The target was an HPt domain-containing protein from unclassified Paracoccaceae.

Target sequence: MTDEILNKRVLGELSEQLSHDTAEMLLTRYEDEANALMTLLNSQQGKDAPVEDLIKDIHKTAGSSAQLGLSAMRHKLNVIEVNVKQQGVDALWSEIDNLNTLWKDSKDAIRNEGFLS

Starting nanobody (VHH), numbered sequentially along the chain: QVQLQESGGGLVQPGGSLTLSCAASGYIDDIATMGWFRQAPGKENEGVAAIFLSYGVATYADSVKGRFTISRDNAKDTVYLRMNSLKPEDTAIYYCASLDLLLLKRSLADYWGQGTQVTVSS

The predicted pose of the binder on its target:
Amino acid sequence: MTDEILNKRVLGELSEQLSHDTAEMLLTRYEDEANALMTLLNSQQGKDAPVEDLIKDIHKTAGSSAQLGLSAMRHKLNVIEVNVKQQGVDALWSEIDNLNTLWKDSKDAIRNEGFLS
Amino acid sequence: QVQLQESGGGLVQPGGSLTLSCAASGYIDDIATMGWFRQAPGKENEGVAAIFLSYGVATYADSVKGRFTISRDNAKDTVYLRMNSLKPEDTAIYYCASLDLLLLKRSLADYWGQGTQVTVSS
């Protein structure tokens, strides 16, 4: 794992100061949120959705990513949000494969740190 | 900028209850965690409770667990601190704050309210 995918200092402080169980609960809720976003974005429902609803969902998950030390997810989602606002929704679809890969790698990184069984 | 406004403080007898409110306004889209701190006379500022707004996950200081409950109403951009079984040692100025992380550390607070006085008479 690299610091680019995870901010290990943030995760360490969350686990140490809140407990491992609370950090696990936060990361479980995050995995559910991110999985739901990726499912939507990879579906026809997502392609048919209003762009402003997609931007709202992307923005919210980027904020959750920052809070939990998912640094690469935060950055990618922020860039996608900006590009969609400036260039239109096709900027999102052109990034979906890269985002899918990043999310898979991010889940693996979280598990390698001892969270999410 | 962000403004946080507390309300609901007051005088209460030991064993009584109060609910504090904190309304957030301004540029609040980036606030993901909010919490409460308190300053008692002659004591250091201490964290009381905090909540991660999206997930509703909360943390509490040991001294208030089981007596205090933090909750949120995201539609109103407001968090609440319901305080039950109040003790004289709960007497303090209570401050609402936004937090960088879901941790009860003063150094992680970005925006602060003006404070509301809670007095528990013995």
């Amino acid at each position: 794992m690299t610091d680019e995918i995870l901010n290990k200092r943030v995760l360490g402080e969350l686990s140490e100061q809140l407990s491992h169980d609370t950090a696990e609960m936060l990361l479980t809720r995050y995995e559910d949120e991110a999985n739901a976003l990726m499912t939507l974005l990879n579906s026809q429902q997502g392609k048919d959705a209003p762009v402003e609803d997609l931007i709202k969902d992307i923005h919210k998950t980027a904020g959750s990513s920052a809070q939990l030390g998912l640094s690469a997810m935060r950055h990618k989602l922020n860039v996608i949000e900006v590009n969609v606002k400036q260039q239109g929704v096709d900027a999102l679809w052109s990034e979906i494969d890269n985002l899918n890969t990043l999310w898979k790698d991010s889940k693996d990184a979280i598990r390698n740190e001892g969270f999410l069984s | 900028q962000v403004q946080l406004q507390e309300s609901g403080g007051g005088l209460v007898q030991p064993g009584g209850s109060l609910t504090l409110s904190c309304a957030a306004s301004g540029y609040i889209d980036d606030i993901a965690t909010m919490g409460w701190f308190r300053q008692a006379p002659g004591k250091e500022n201490e964290g009381v409770a905090a909540i991660f707004l999206s997930y509703g996950v909360a943390t509490y200081a040991d001294s208030v667990k089981g007596r205090f409950t933090i909750s949120r109403d995201n539609a109103k951009d407001t968090v609440y601190l319901r305080m039950n079984s109040l003790k004289p040692e709960d007497t303090a100025i209570y401050y609402c704050a936004s937090l960088d992380l879901l941790l009860l550390k003063r150094s992680l607070a970005d925006y602060w309210g003006q404070g509301t006085q809670v007095t528990v008479s013995s």

All structures and binding effects described here were computed, not measured.

The first mutant combined Y55F in CDR2 with L102M in CDR3 and was expected to be a much weaker binder than the starting design. The binder's Tyr55 had packed against target Arg29, Tyr30 and Glu33, with hydrogen bonds from its backbone to Arg29 and from its side chain to Glu33. Binder Leu102 had rested on target Leu18 and Leu26. Phenylalanine lacks the hydroxyl needed for the Glu33 bond, a plausible cost, but the mutant could not be placed reliably on the target and the methionine may have contributed.

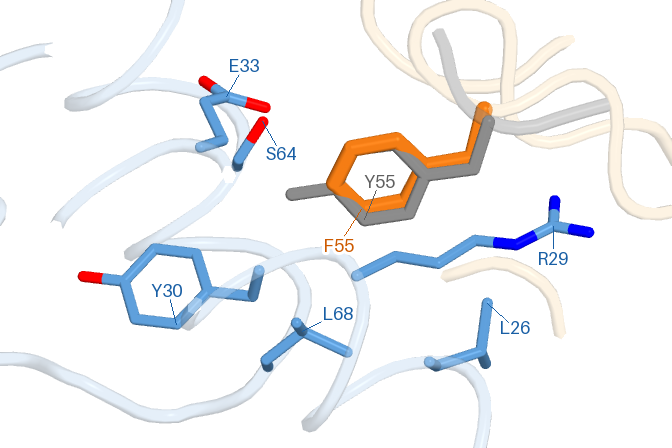
Y55F beside target Arg29, Tyr30 and Glu33, with the old side chain in gray, the new one in orange and target residues in blue. In every panel, a dashed line is a polar contact in that particular model; the text counts only contacts that most of the models share.

Next came Y55L, L101Y and K105S, which together badly underperformed the starting design in silico. Leucine removed both the ring and the hydroxyl at position 55. In CDR3, a bulkier tyrosine replaced a leucine that had lain against target Val10 and Gln67, while Lys105 had only grazed target Glu13. No dependable complex emerged to show which change mattered.

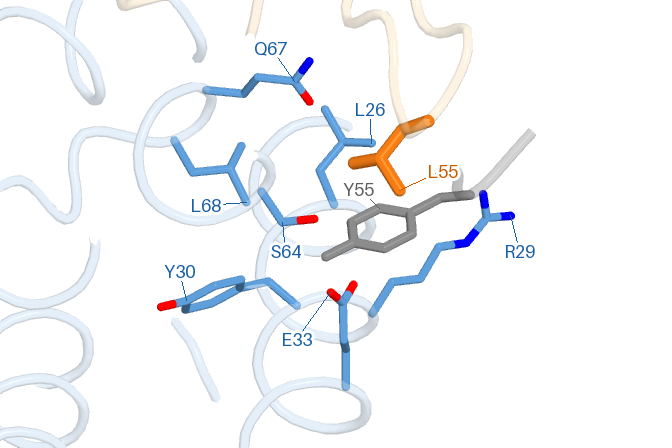
Y55L with target Arg29, Tyr30, Glu33 and Ser64.

Pairing S54L with L101K was predicted to be helpful, and this mutant became the current lead. In CDR2, Ser54 had hydrogen-bonded to target Lys60, and leucine packed against that residue instead, presumably using the lysine's long hydrocarbon stem. The binder's new Lys101 stayed against target Val10 but no longer packed against Gln67. Either mutation could have supplied the gain.

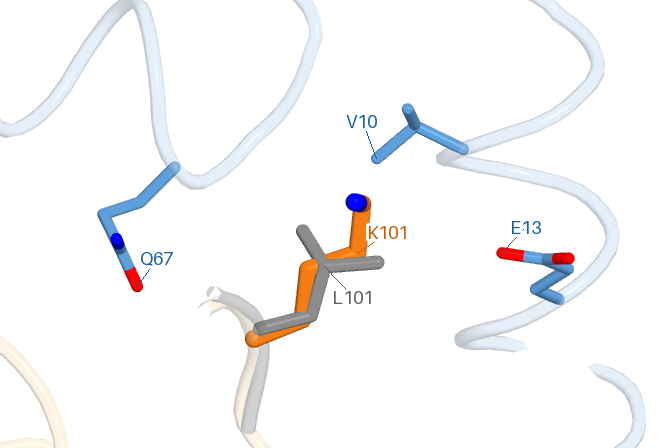
L101K near target Val10, Glu13 and Gln67.

Adding D30N, D100N and L103E to that lead was predicted to be very harmful, leaving no trustworthy binding mode. Asp30 in CDR1 had only brushed target His59, and Asp100 in CDR3 had bonded to target Gln67 through its backbone, which asparagine could also do. The likeliest culprit was therefore L103E. Leu103 had nestled among target Glu13, Leu14, Gln17 and Leu18, where glutamate would put a negative charge beside leucines and another acid.

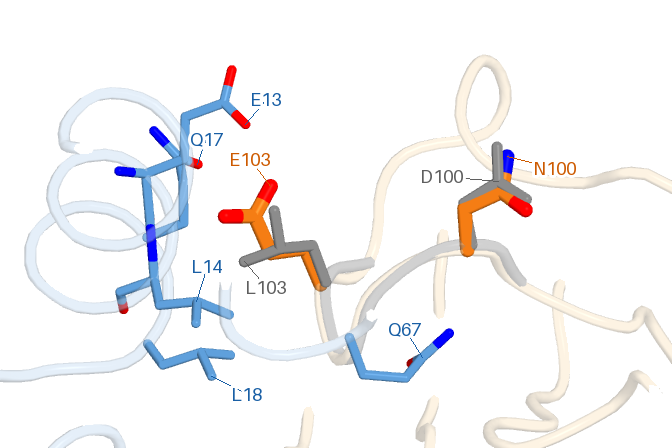
L103E and D100N overlaid on the earlier design's pose, with target Glu13, Leu14, Gln17, Leu18 and Gln67.

The mutant carrying A32Y, Y55Q and L102S also fell far below the current lead in silico. Ala32 in CDR1 had contacted target Gln67, and tyrosine demanded much more room there. Glutamine at 55 could still form hydrogen bonds but offered no ring to target Arg29 and Tyr30, while serine at 102 withdrew the hydrophobic cover from target Leu18 and Leu26. These explanations remained tentative because the modelled complex was unreliable.

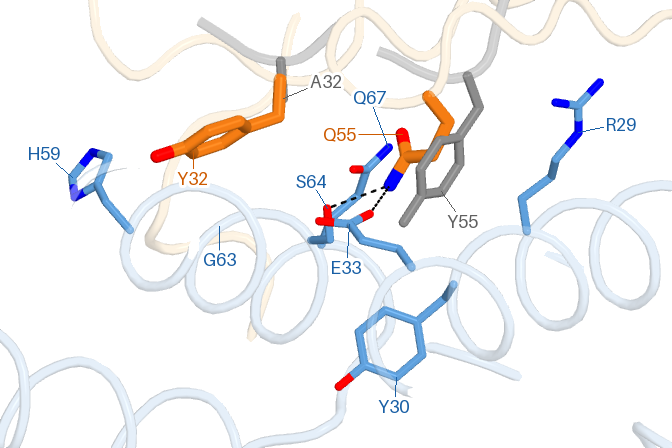
Y55Q and A32Y with target Arg29, Tyr30, Glu33, Gly63 and Gln67.

With V57L, D100Y and L102F, the nanobody was expected to be a far weaker binder. Val57 in CDR2 had fitted against target Met25 and Leu26, Leu102 against target Leu18 and Leu26, and the Asp100 backbone had bonded to target Gln67. Every replacement was larger, so crowding, especially around Leu26, was a reasonable guess, although there was no credible structure to check it against.

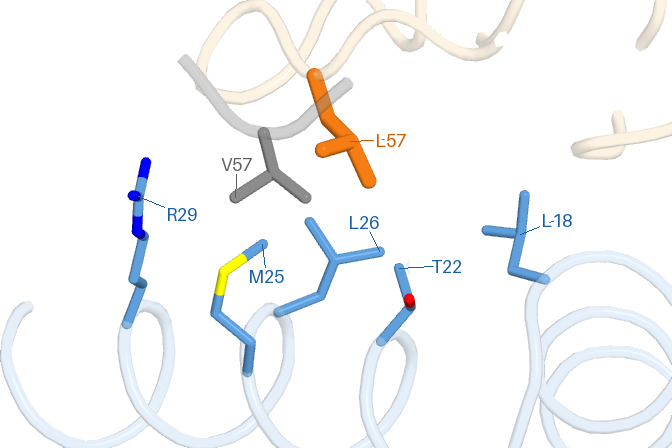
V57L among target Leu18, Thr22, Met25, Leu26 and Arg29.

D30I together with Y55F underperformed severely in silico and gave no well-defined complex. The binder's Asp30 had made only glancing contact with target His59, whereas Tyr55 in the current lead hydrogen-bonded to target Glu33 and Ser64. Seeing Y55F fare poorly with a different partner mutation strengthened the suspicion that the hydroxyl mattered, without isolating its effect.

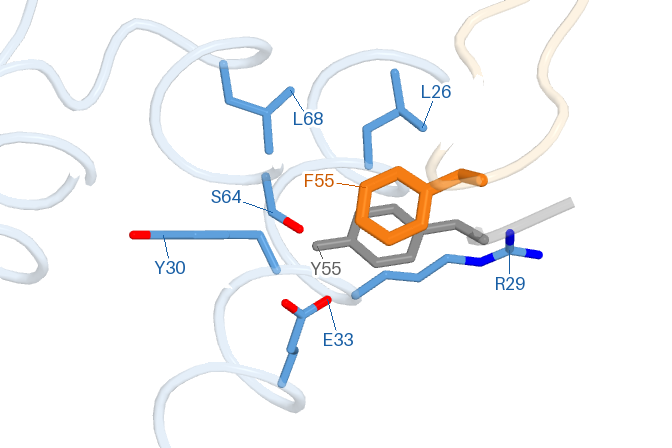
Y55F shown with target Arg29, Tyr30, Glu33 and Ser64.

The single CDR1 mutation T33N was expected to give a stronger binder, and it joined S54L and L101K in the current lead. Both threonine and asparagine hydrogen-bonded to target Gln67, and elsewhere binder Lys101 lost its packing against target Val10. An amide may meet the glutamine with better geometry than a short hydroxyl does, but the contacts alone did not explain the improvement.

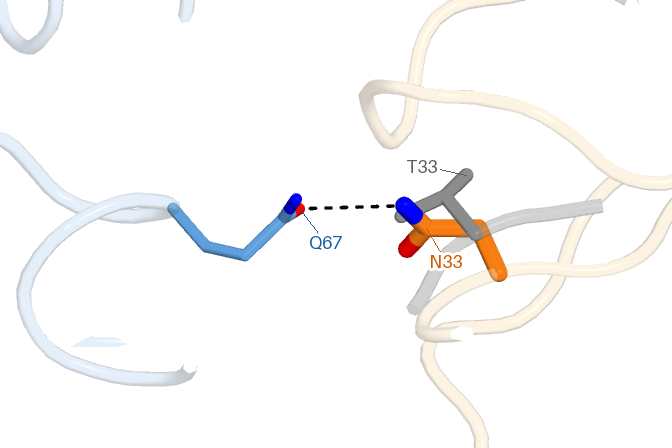
T33N next to target Gln67.

The reversion K101L was predicted to be harmless but no real help, so the current lead kept its lysine. Lys101 had only skimmed target Gln67, whereas leucine packed against it, and binder Tyr55 gained a hydrogen bond to the backbone of target Tyr30. Extra contacts in a model did not automatically make a better design.

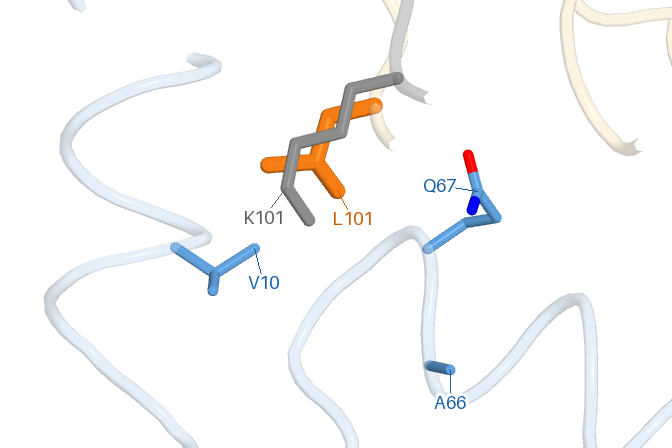
K101L with target Val10, Ala66 and Gln67.

On its own, F52I in CDR2 was predicted to be highly damaging. Phe52 had lain against target Leu26 and Gln67, and with isoleucine the nanobody no longer had a convincing position on the target. Hydrophobicity alone was apparently not enough: the site probably needed the reach and flat face of a ring, which a shorter, branched side chain cannot supply.

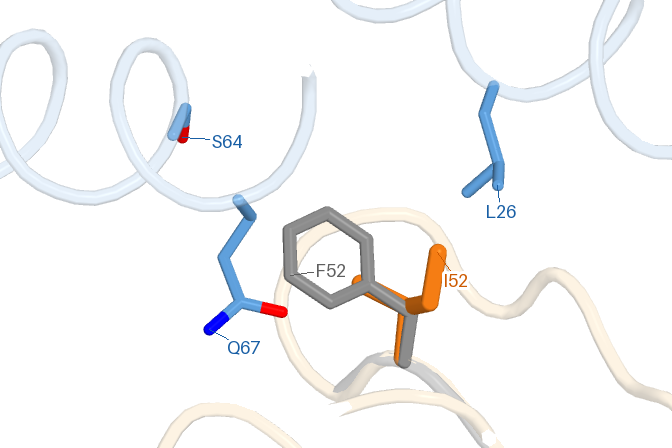
F52I superimposed on the earlier design's pose, with target Leu26, Ser64 and Gln67.

K101V, another single mutation, underperformed the current lead by a wide margin in silico. Like the lysine, valine made only slight contact with target Gln67, and it also brushed Leu14. The larger changes were nearby, where Gln67 lost both its packing with binder Ala32 and its hydrogen bond to the backbone of binder Asp100. Valine branches right next to the backbone, unlike leucine and lysine, and may have shifted CDR3 out of a favorable shape.

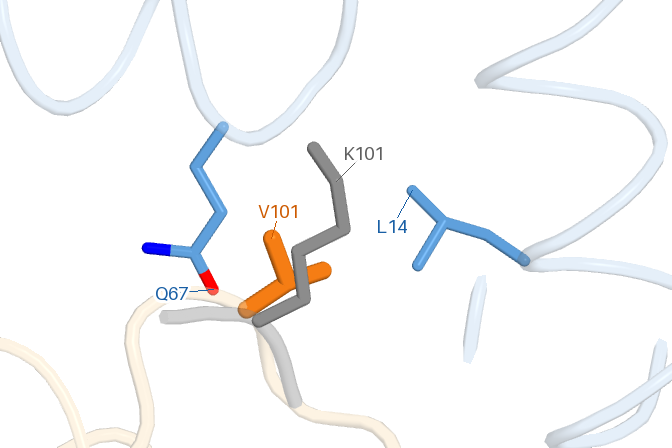
K101V beside target Leu14 and Gln67.

A much weaker binder was expected from F52L plus Y55F, for which no reliable arrangement was found. The pair removed the ring that had covered target Leu26 and Gln67 along with the hydroxyl that had engaged target Glu33 and Ser64. The result agreed with earlier mutants at both positions, though it could not separate them.

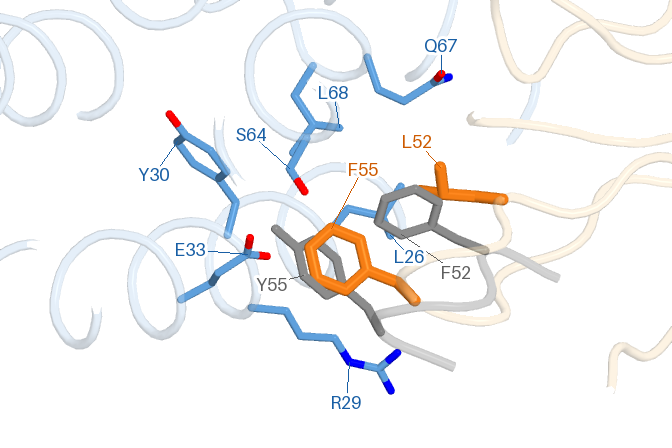
Y55F and F52L with target Leu26, Tyr30, Glu33, Ser64 and Gln67.

The combination of F52W, Y55H and L103M underperformed in silico, though less drastically. Trp52 kept contact with target Leu26 but traded Gln67 for Ser64 and Leu68. His55 preserved the hydrogen bonds to target Arg29 and Glu33 while losing Tyr30 and Ser64, and Met103 held target Glu13, Leu14 and Gln17 but not Leu18. Binder Leu102 also let go of Leu18 and gained a backbone bond to target Gln67, which lost its contacts with binder Ala32 and Asp100. Keeping rings at 52 and 55 may have preserved the binding mode, with the uncovered Leu18 a possible cost.

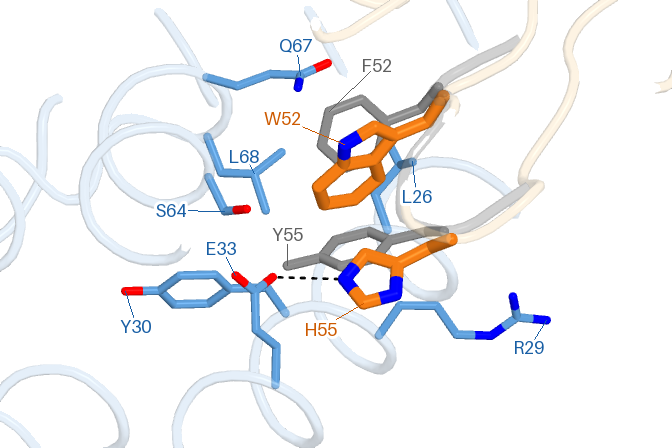
Y55H and F52W among target Leu26, Arg29, Glu33, Ser64 and Leu68.

A32F, D100N and K101L together outperformed the current lead in silico, and all three were carried forward. Where Ala32 had reached only target Gln67, phenylalanine also covered Gly63, whose lack of a side chain leaves room for a ring on the helix surface. Asn100 kept the backbone bond to Gln67 while shedding a negative charge, Leu101 packed against Gln67, and binder Lys105 gained contact with target Gln17. Since K101L alone had been neutral, the benefit probably came from one of the other mutations or from the combination.

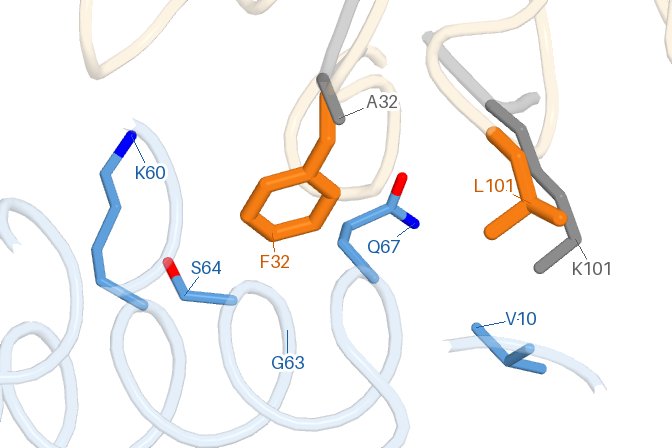
A32F and K101L with target Val10, Gly63, Ser64 and Gln67.

L54E was predicted to make essentially no difference and was not kept. By this stage the binder's Leu54 only lightly touched target Glu33 and Ser64, whereas glutamate packed against target Lys60 and formed a salt bridge with it. The cost of stripping water from the charges, or the nearness of Glu33, may have cancelled the attraction.

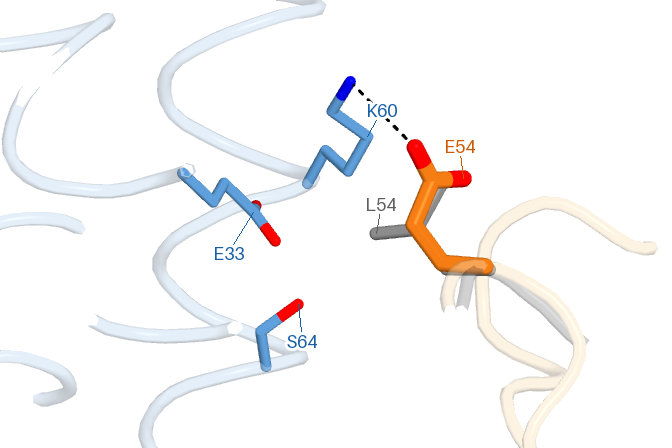
L54E near target Glu33, Lys60 and Ser64.

Introducing Y55I, N100Q and L103F was predicted to be strongly harmful, and the current lead stayed unchanged. Isoleucine could reproduce neither the tyrosine's flat contact with target Arg29 and Tyr30 nor its bond to Glu33. Phenylalanine may have been too bulky for the place Leu103 had occupied by target Leu14 and Leu18, while glutamine at 100 could in principle have kept the backbone bond to target Gln67. The complex was too uncertain to assign the blame.

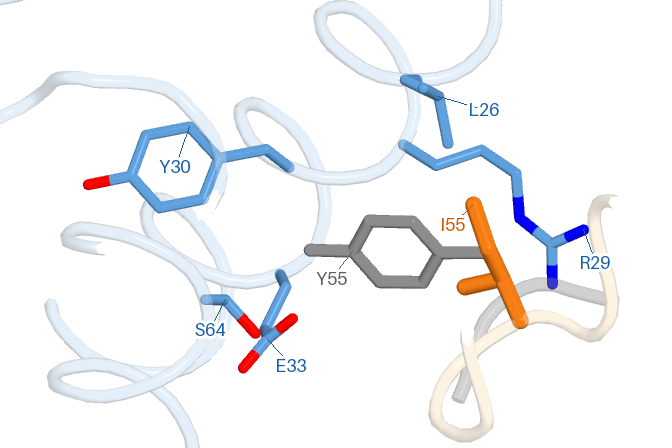
Y55I with target Leu26, Arg29, Tyr30, Glu33 and Ser64.

The best design overall was the lead obtained with A32F, D100N and K101L. With position 101 back at leucine, it differed from the start by A32F, T33N, S54L and D100N. It was expected to be a far stronger binder than the starting nanobody, and its interface was modelled with confidence.

Final sequence: QVQLQESGGGLVQPGGSLTLSCAASGYIDDIFNMGWFRQAPGKENEGVAAIFLLYGVATYADSVKGRFTISRDNAKDTVYLRMNSLKPEDTAIYYCASLNLLLLKRSLADYWGQGTQVTVSS

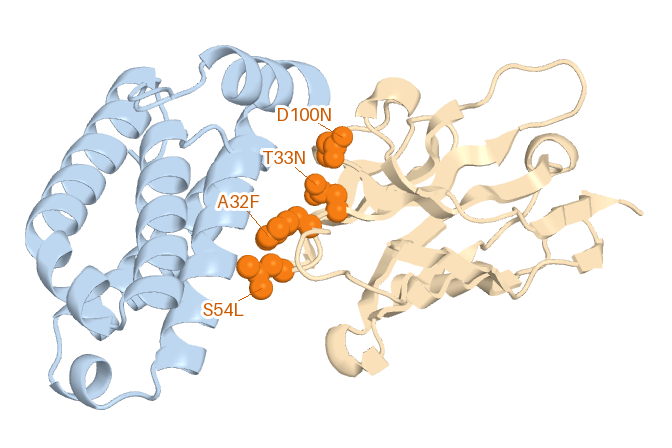
The whole final complex, with the target in pale blue, the binder in pale orange and the side chains changed by A32F, T33N, S54L and D100N as orange spheres.

For this target, the predictions favored an aromatic core in CDR2: Phe52 against target Leu26 and Gln67, and Tyr55 against target Arg29 and Tyr30 with its hydroxyl on Glu33. The evidence was most direct for Phe52, since Tyr55 was only ever changed alongside other residues. They also favored keeping the medium-sized aliphatic Val57, Leu102 and Leu103 over the target's hydrophobic patch of Leu14, Leu18, Met25 and Leu26. Around target Gln67, the preferred binder offered Phe32, a hydrogen bond from Asn33 and a backbone bond from Asn100. Position 54 accepted leucine or glutamate, and position 101 leucine or lysine. The predictions argued against isoleucine at 52 and valine at 101 and, less directly, against losing the Tyr55 hydroxyl or bringing polar, charged or bulky aromatic side chains to positions 102 and 103.